# Swapping residues in an antibody Fv against a Flavobacteriaceae four helix bundle protein

The target is a four helix bundle protein from Flavobacteriaceae: MKDQKFDLEDRLVDFAVSAAIFCRDLPNDSVGVYYGNQLLRSSGSAALNFGELQGTNSDRDFIHKAGLSLKELKESRVNLKILKKLEYANTQKSEGLQDEAEQLIKIIATIIKNKKG

The starting Fv has a heavy chain (HC) and a light chain (LC), each numbered sequentially: VH: QITLKESGPTLVKPTQTLTLTCTFSGFWLLTSGLYISWIRQPPGKALEWLASINYKDEKLNNPSLKSRLTVTKDTSKNQVVLTMTNMDPVDTATYYCARLRQGYDNNWYFDVWGQGTLVTVSS VL: DIQMTQSPSSLSTSVGDRVTITCRASQGIDNDLAWYQQKPGKAPKLLIYAADTLESGVASRFSGSGSGTDFTFTISSLQPEDVATYFCQQDETDLLTFGQGTKLEIK

Folding the sequences together gives this model.
């Protein structure tokens, strides 16, 4: 499937959008507001940090920015696990987001590993 | 847990149209890195890929069957529907729904499969 | 169309033996190859993708190698639960194609 688009930035944007839609369905109490805001921040930051890779001038700068994106995805994954255990939203939606986060973590971790040689 | 389940008729007469539904759960069809796909396996024979659809309604079809196949989705129901026209006894097979996932370096593989449904085409 | 040809078509061997199955593509496919296990009456299960990458939760006795046109699937020490048919699949083109399968039995 070499003709298929491979655009990791778009996948991270899609993840951030899906996380935002998921957060709209959270209960509007102090717990839902706290974890919802944390998830919005981390999923959005993962996409934004990855988007900055296009403008890096060195492998060290690239690895640093990719590392920030990876950190934010791992935070998103933990946040989704918390929300699932709290039963704060639809379990299928939280599991679907966790699955995508896990795949994005694997992909970015491999990119970092390959860049380090 | 991620699951896919095929449903539809198990017996179809020659010339009839087959309609199969794949109902999936535990994930969303939310990125260009996923397709829901239909694959069939005649008894004792190789797997044959039929069609795939993604969240944007982008479709891939086996060119040898393209004129007979329609794949559609209903994202609100987590369903993908295969329609195959002019069924023939040679189309007797187990029909699978499977998730096609994009990995690193643009490798694509079927990471989760339904249990399959046997469709027999017979007078 | 890319045709995938597996060898052997069937194989009977003993528990603990090393098993080797090969897959040949009719044209170059880089590392765009996956291996599946299908137990009798069951759906296929993904074992290996990108020719050599083990899927999460798959036993370490399974491995793959190769690139281009020639690919090898190996079970380092055959277990009783490995009785199945094994398939390769190419993803180089949008017309996804599978090998005809290798039936593995225990003597």
């Amino acid at each position: 499937m070499k003709d298929q688009k491979f655009d990791l930035e778009d996948r991270l944007v899609d993840f951030a959008v899906s996380a935002a839609i998921f957060c709209r369905d959270l209960p509007n109490d102090s717990v839902g507001v706290y974890y919802g805001n944390q998830l919005l921040r981390s999923s959005g930051s993962a996409a934004l940090n990855f988007g900055e890779l296009q403008g890096t001038n060195s492998d060290r700068d690239f690895i640093h920015k990719a590392g920030l994106s990876l950190k934010e995805l791992k935070e998103s994954r933990v946040n989704l696990k918390i929300l699932k255990k709290l039963e704060y939203a639809n379990t299928q939606k939280s599991e679907g987001l966790q699955d995508e986060a896990e795949q994005l973590i694997k992909i970015i971790a491999t990119i970092i590993k390959n860049k380090k040689g | 847990q991620i699951t896919l389940k095929e449903s539809g008729p198990t017996l179809v007469k020659p010339t009839q149209t087959l309609t199969l539904t794949c109902t999936f759960s535990g994930f969303w069809l939310l990125t260009s890195g996923l397709y829901i796909s239909w694959i069939r396996q005649p008894p004792g024979k190789a797997l044959e890929w039929l069609a795939s659809i993604n969240y944007k309604d982008e479709k891939l079809n086996n060119p040898s069957l393209k004129s007979r196949l329609t794949v559609t989705k209903d994202t609100s129901k987590n369903q993908v529907v295969l329609t195959m026209t002019n069924m023939d006894p040679v189309d007797t097979a187990t029909y699978y729904c499977a998730r096609l996932r994009q990995g690193y370096d643009n490798n694509w593989y079927f990471d989760v499969w339904g249990q399959g449904t046997l469709v027999t085409v017979s007078s | 169309d890319i045709q995938m040809t597996q060898s052997p078509s069937s194989l009977s061997t003993s528990v603990g033996d090393r098993v080797t199955i090969t897959c040949r593509a009719s044209q170059g496919i880089d590392n765009d190859l996956a291996w599946y296990q299908q137990k009798p009456g069951k759906a296929p299960k993904l074992l290996i993708y990108a020719a050599d990458t083990l899927e999460s939760g798959v036993a370490s006795r399974f491995s793959g190698s190769g690139s281009g046109t020639d690919f090898t699937f190996t079970i380092s020490s055959l277990q009783p639960e490995d009785v199945a048919t094994y398939f390769c699949q190419q993803d180089e083109t949008d017309l996804l194609t599978f090998g005809q399968g290798t039936k593995l039995e225990i003597k």

All structures and binding effects here are computed, not measured.

## HC Y104D

HC Y104, in CDR-H3, lies against target I107 and T110 and hydrogen-bonds to N114. What's the verdict on Y104D?

Unfavourable, with weaker predicted binding, so the starting design remains the incumbent. No reliable pose emerges, but aspartate may be too short to cover this helical patch.

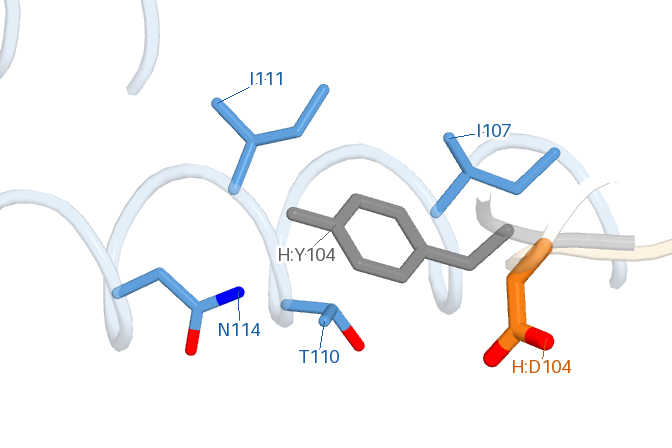
HC Y104D beside target I107, T110, I111 and N114, with the old side chain gray, the new one orange and target residues blue. Each close-up shows one of several predicted models, with close polar atoms joined by dashes; only those that persist from model to model count as bonds in the text.

## LC D91V

LC D91, in CDR-L3, shares a backbone hydrogen bond with target M1. Does D91V favour binding or disfavour it?

Neither, the prediction suggests, and the incumbent stays. Valine keeps the bond, presumably because it needs only main-chain atoms.

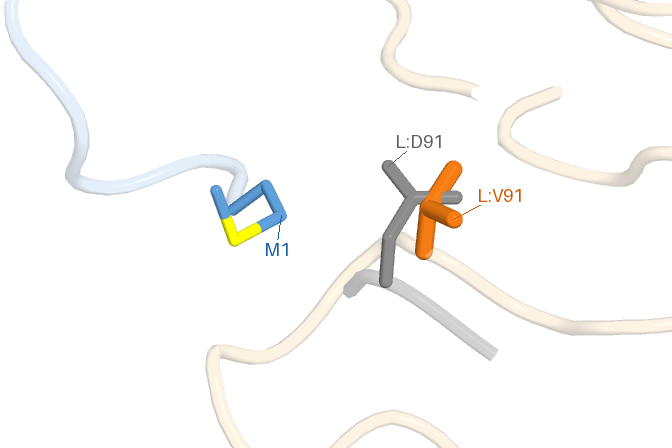
LC D91V beside target M1.

## HC G26H/T31D

In CDR-H1, HC G26 bonds to the backbone of target G96, while HC T31 grazes target R11, D14 and E100. Is the G26H/T31D variant worth pursuing?

Not for predicted binding, which is about unchanged. The histidine adds contacts with target Q92 and E95. The aspartate forms a salt bridge with target R11 but sits near acidic D14 and E100, so gains and repulsion may cancel.

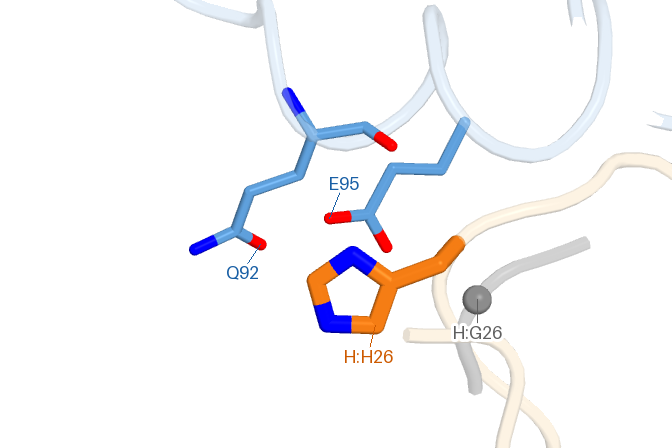
HC G26H beside target Q92 and E95.

## HC F27H/T31R/G33D

HC F27 brushes target Q92 and G96, and HC T31 and G33 both skim target R11. After F27H/T31R/G33D, does the Fv bind more or less avidly?

Less avidly, by prediction, and the swaps are dropped. With three changes and no dependable pose, the cause stays open.

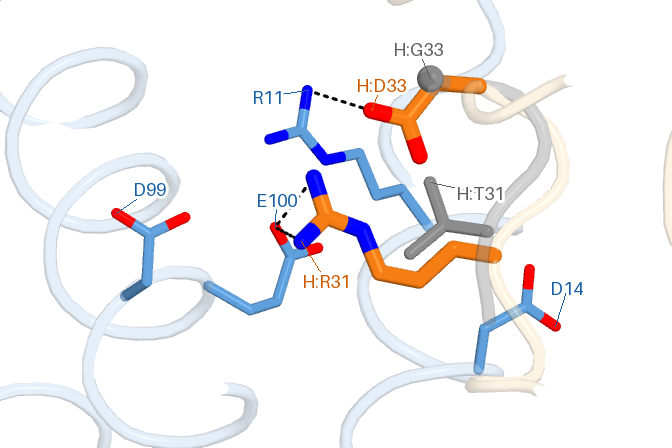
HC T31R/G33D near target R11, D14, D99 and E100.

## HC T31R

This step changes only HC T31, at the fringe of target R11, D14 and E100. What's the verdict on T31R alone?

Very unfavourable: predicted binding is far weaker, and the pose is uncertain. A long, positive side chain may crowd the site or repel target R11, despite the acids nearby.

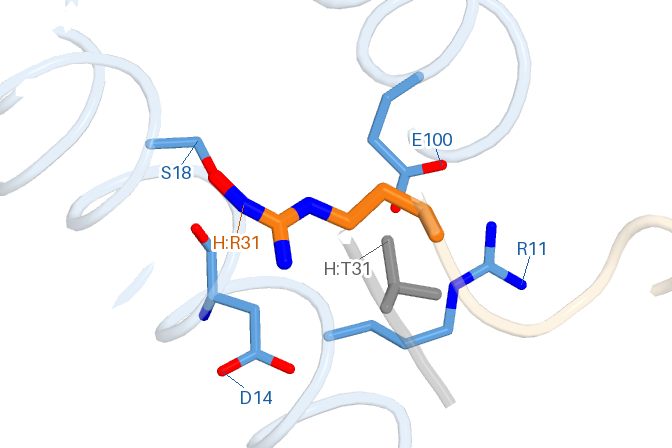
HC T31R near target R11, D14, S18 and E100.

## HC Y35V

HC Y35, in CDR-H1, hydrogen-bonds to Q4 in the target's N-terminal loop. Does Y35V favour binding or disfavour it?

It strongly disfavours modelled binding and yields no trustworthy pose. Valine lacks both ring and hydroxyl, and probably cannot fill the space beside the loop.

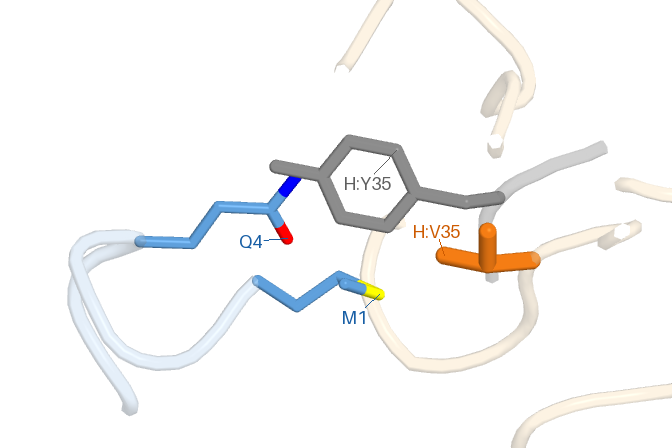
HC Y35V beside target M1 and Q4.

## HC Y55R/LC L96Y

HC Y55, in CDR-H2, rests on target D14 and hydrogen-bonds to it, while LC L96, in CDR-L3, touches target M1. Is the Y55R/L96Y variant worth pursuing?

No, it is predicted to bind far worse, with no clear pose. Arginine might seem a natural partner for target D14, but it could disturb that site, or tyrosine could crowd target M1.

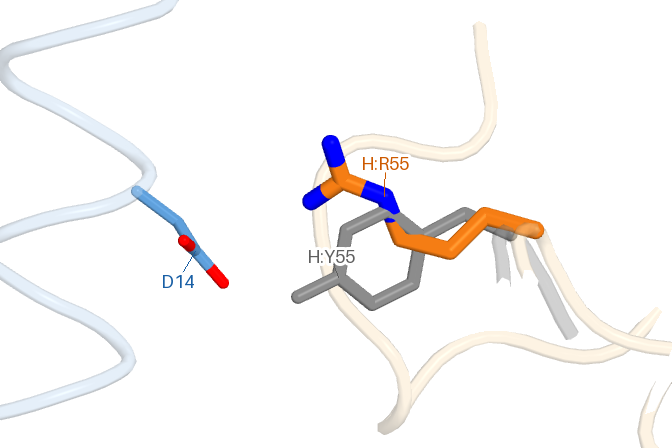
HC Y55R beside target D14.

## HC Y35S/HC W108D/LC S56I

HC Y35 bonds to target Q4, HC W108 in CDR-H3 cradles target M1 and Q4, and LC S56 in CDR-L2 bonds to target K106. With serine, aspartate and isoleucine in their respective places, does the Fv bind more or less avidly?

Far less avidly, the computation suggests, and no convincing pose is found. Losing two rings beside the target's N-terminus is a plausible cause, though no swap is isolated.

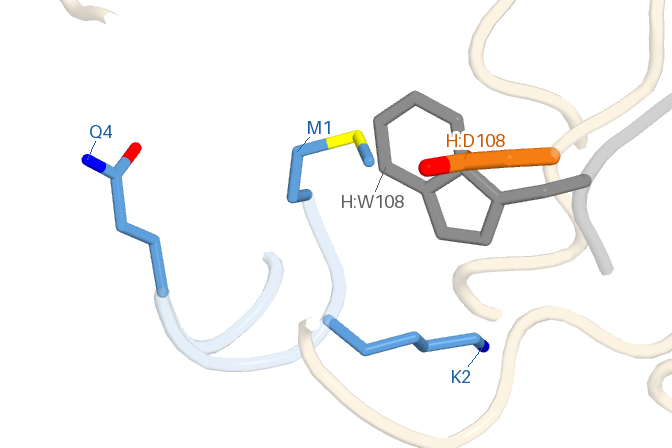
HC W108D near target M1, K2 and Q4.

## HC G26L/S32H/Y35F

HC G26 and Y35 bond to target G96 and Q4 respectively, while HC S32 just reaches target D14. What's the verdict on G26L/S32H/Y35F?

Favourable: predicted binding improves, and this becomes the incumbent. The histidine settles against target D10 and R11, and the phenylalanine against Q4, while the leucine gives up the backbone bond. Broader contact from histidine may help, but the credit cannot be divided. The tyrosine hydroxyl looks dispensable.

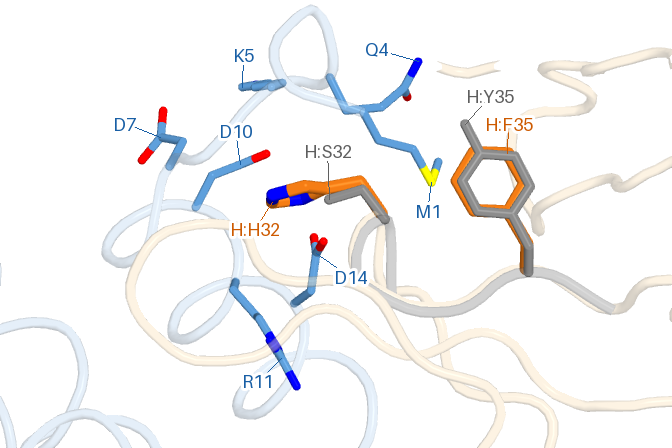
HC S32H/Y35F among target M1, Q4, K5, D7, D10, R11 and D14.

## HC Y104E

In this incumbent, HC Y104 covers target I107, T110 and I111 and bonds to N114. Does Y104E favour binding or disfavour it?

Neither, as modelled, so tyrosine stays. Glutamate keeps the contacts with target I107 and T110 and loses the others. Its extra methylene may explain why it fares better than aspartate, although the surrounding design also differs.

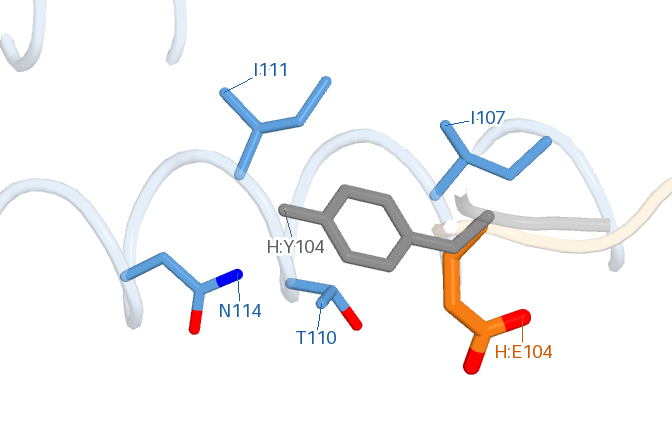
HC Y104E beside target I107, T110, I111 and N114.

## HC Q102G

HC Q102, in CDR-H3, bonds to the backbone of target K5, leans on F6 and uses its own backbone to bond to R11. Is Q102G worth pursuing?

Not for computed binding, which hardly moves. Glycine retains only the bond to target R11. New contacts, from HC L60 to target Q4 and HC N106 to target K5, may compensate.

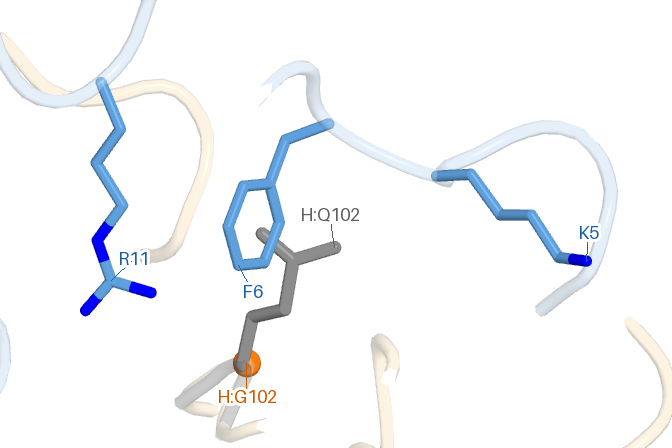
HC Q102G beside target K5, F6 and R11.

## HC W108F

HC W108 presses its double ring against target M1 and Q4. After W108F, does the Fv bind more or less avidly?

Far less avidly, by prediction. Phenylalanine touches the same two residues, but LC D94 loses contacts with target M1 and Q4, and LC S56 loses its bond to target K106. Tryptophan's full bulk may be needed to seat the target across both chains.

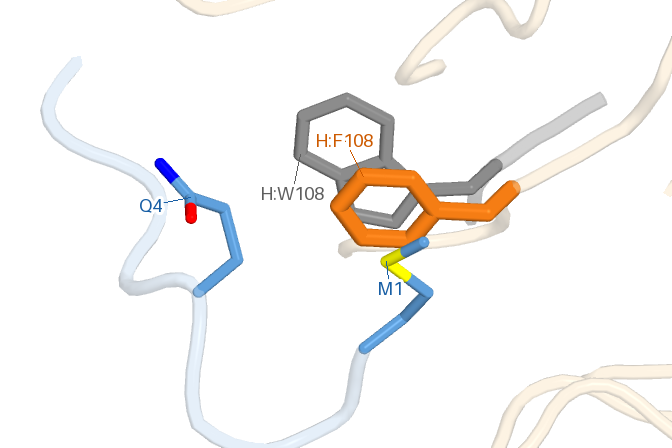
HC W108F beside target M1 and Q4.

## HC Y55N

HC Y55 now makes only glancing contact with target D14. What's the verdict on Y55N?

Neutral: expected binding is about the same, and the incumbent stands. Asparagine finds no lasting contact, but HC K56 gains a salt bridge to target D14, perhaps making up the difference.

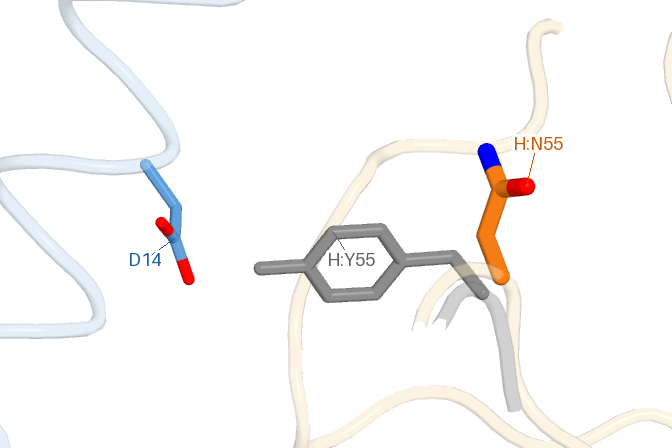
HC Y55N near target D14.

## HC F27S/T31K/F35M

HC F27 grazes target Q92, HC T31 skims target R11, D14 and E100, and HC F35 rests on target Q4. Does F27S/T31K/F35M favour binding or disfavour it?

It heavily disfavours predicted binding. Serine and lysine make no stable contact with the target, and methionine only brushes its M1. Both a positive charge at HC 31 and ring loss at HC 35 echo earlier setbacks, so either could contribute.

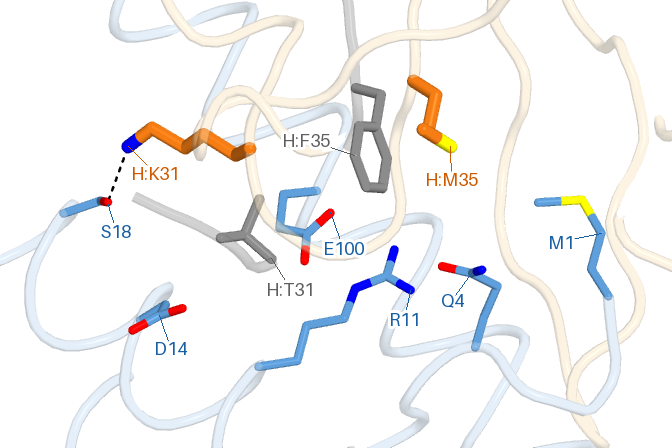
HC T31K/F35M near target M1, Q4, R11, D14, S18 and E100.

## HC L26G/LC E92Y

HC L26 scarcely reaches target Q92. LC E92, in CDR-L3, makes backbone bonds with target M1 and K2 and a salt bridge with K2. Is the L26G/E92Y variant worth pursuing?

Yes, it is predicted to bind better and becomes the incumbent. Tyrosine keeps the backbone bond to target M1 and hydrogen-bonds to K2, while the restored glycine lightly touches target E95 and D99. Glycine may relax its loop, or the ring may suit the lysine's long side chain; the contacts do not settle it.

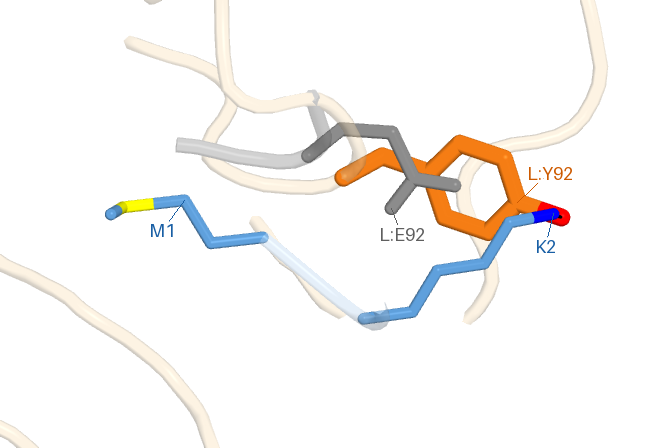
LC E92Y beside target M1 and K2.

## HC L30F

HC L30, in CDR-H1, has only a faint contact with target S18. After L30F, does the Fv bind more or less avidly?

More avidly, as modelled, and the swap is carried forward. Phenylalanine nestles against target S18, G96, L97 and E100, and hydrogen bonds appear from HC F27 to target Q92 and HC Y55 to target D14. The ring probably fills space between helices that leucine leaves empty.

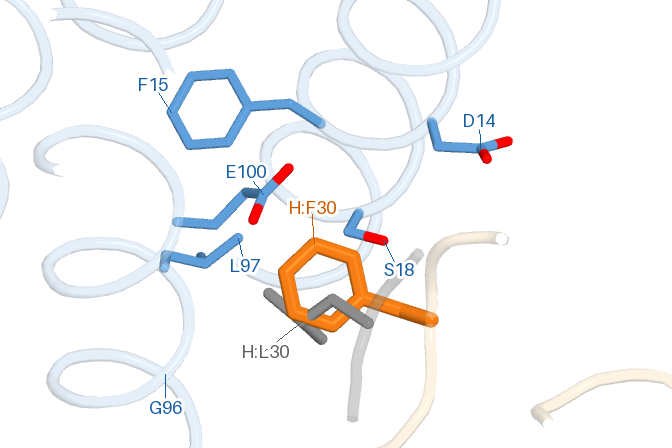
HC L30F among target D14, F15, S18, G96, L97 and E100.

## HC G33Y/F35H/R101Y

HC G33 skims target R11, and HC F35 brushes target M1 and Q4. HC R101, in CDR-H3, forms salt bridges with target D99 and E100 and lies against Q103, close to R11. What's the verdict on G33Y/F35H/R101Y?

Very unfavourable, with far weaker predicted binding, so the incumbent stays. HC Y33 gains contacts with target K5, D7, D10 and R11, but HC H32 loses target D7 and D10, and HC H35 hardly reaches target Q4. HC Y101 hydrogen-bonds to target E100 and forfeits both salt bridges. That loss may outweigh the additions, though any of the swaps could be responsible.

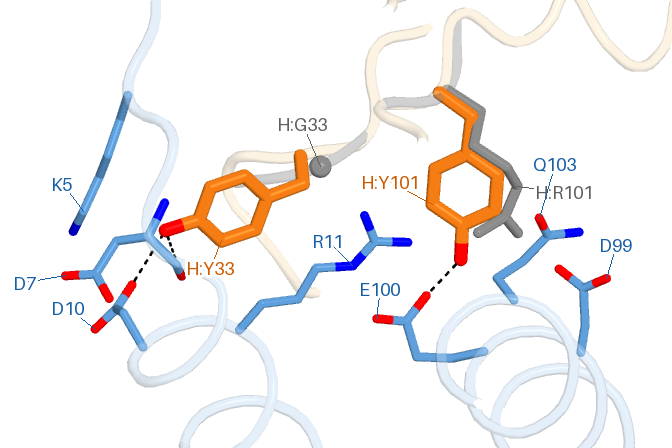
HC G33Y/R101Y among target K5, D7, D10, R11, D99, E100 and Q103.

## HC L30F/S32H/Y35F with LC E92Y

The best design overall carries these four swaps and is predicted to bind far better than the start: VH: QITLKESGPTLVKPTQTLTLTCTFSGFWLFTHGLFISWIRQPPGKALEWLASINYKDEKLNNPSLKSRLTVTKDTSKNQVVLTMTNMDPVDTATYYCARLRQGYDNNWYFDVWGQGTLVTVSS VL: DIQMTQSPSSLSTSVGDRVTITCRASQGIDNDLAWYQQKPGKAPKLLIYAADTLESGVASRFSGSGSGTDFTFTISSLQPEDVATYFCQQDYTDLLTFGQGTKLEIK

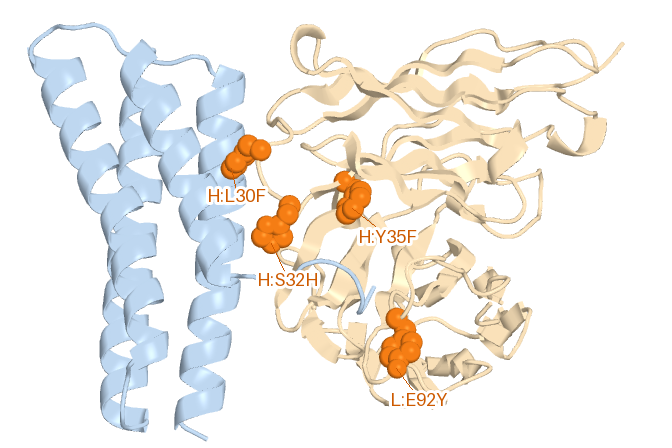
The whole final complex, with the target pale blue, the binder pale orange and side chains that differ from the start as orange spheres.

At the target's N-terminal loop, the predictions favour tryptophan at HC 108 against target M1 and Q4, with phenylalanine or tyrosine nearby at HC 35. LC 91 and 92 hold this loop through backbone bonds, leaving some freedom in their side chains, and HC N106 adds hydrogen bonds. Histidine at HC 32 and tyrosine at LC 92 fit well, though neither is tested alone.

On the helices, they favour phenylalanine at HC 30, the one gain traced to a single swap. The modelled interface also pairs HC R99 and R101 with the target's acidic D99 and E100 patch, and seems to need a side chain at HC 104 long enough to reach target I107 and T110.

The predictions argue against a positive charge at HC 31, a small residue at HC 35, aspartate at HC 104 and shrinking HC W108, even to another aromatic. Less directly, they also caution against removing the charge of HC R101.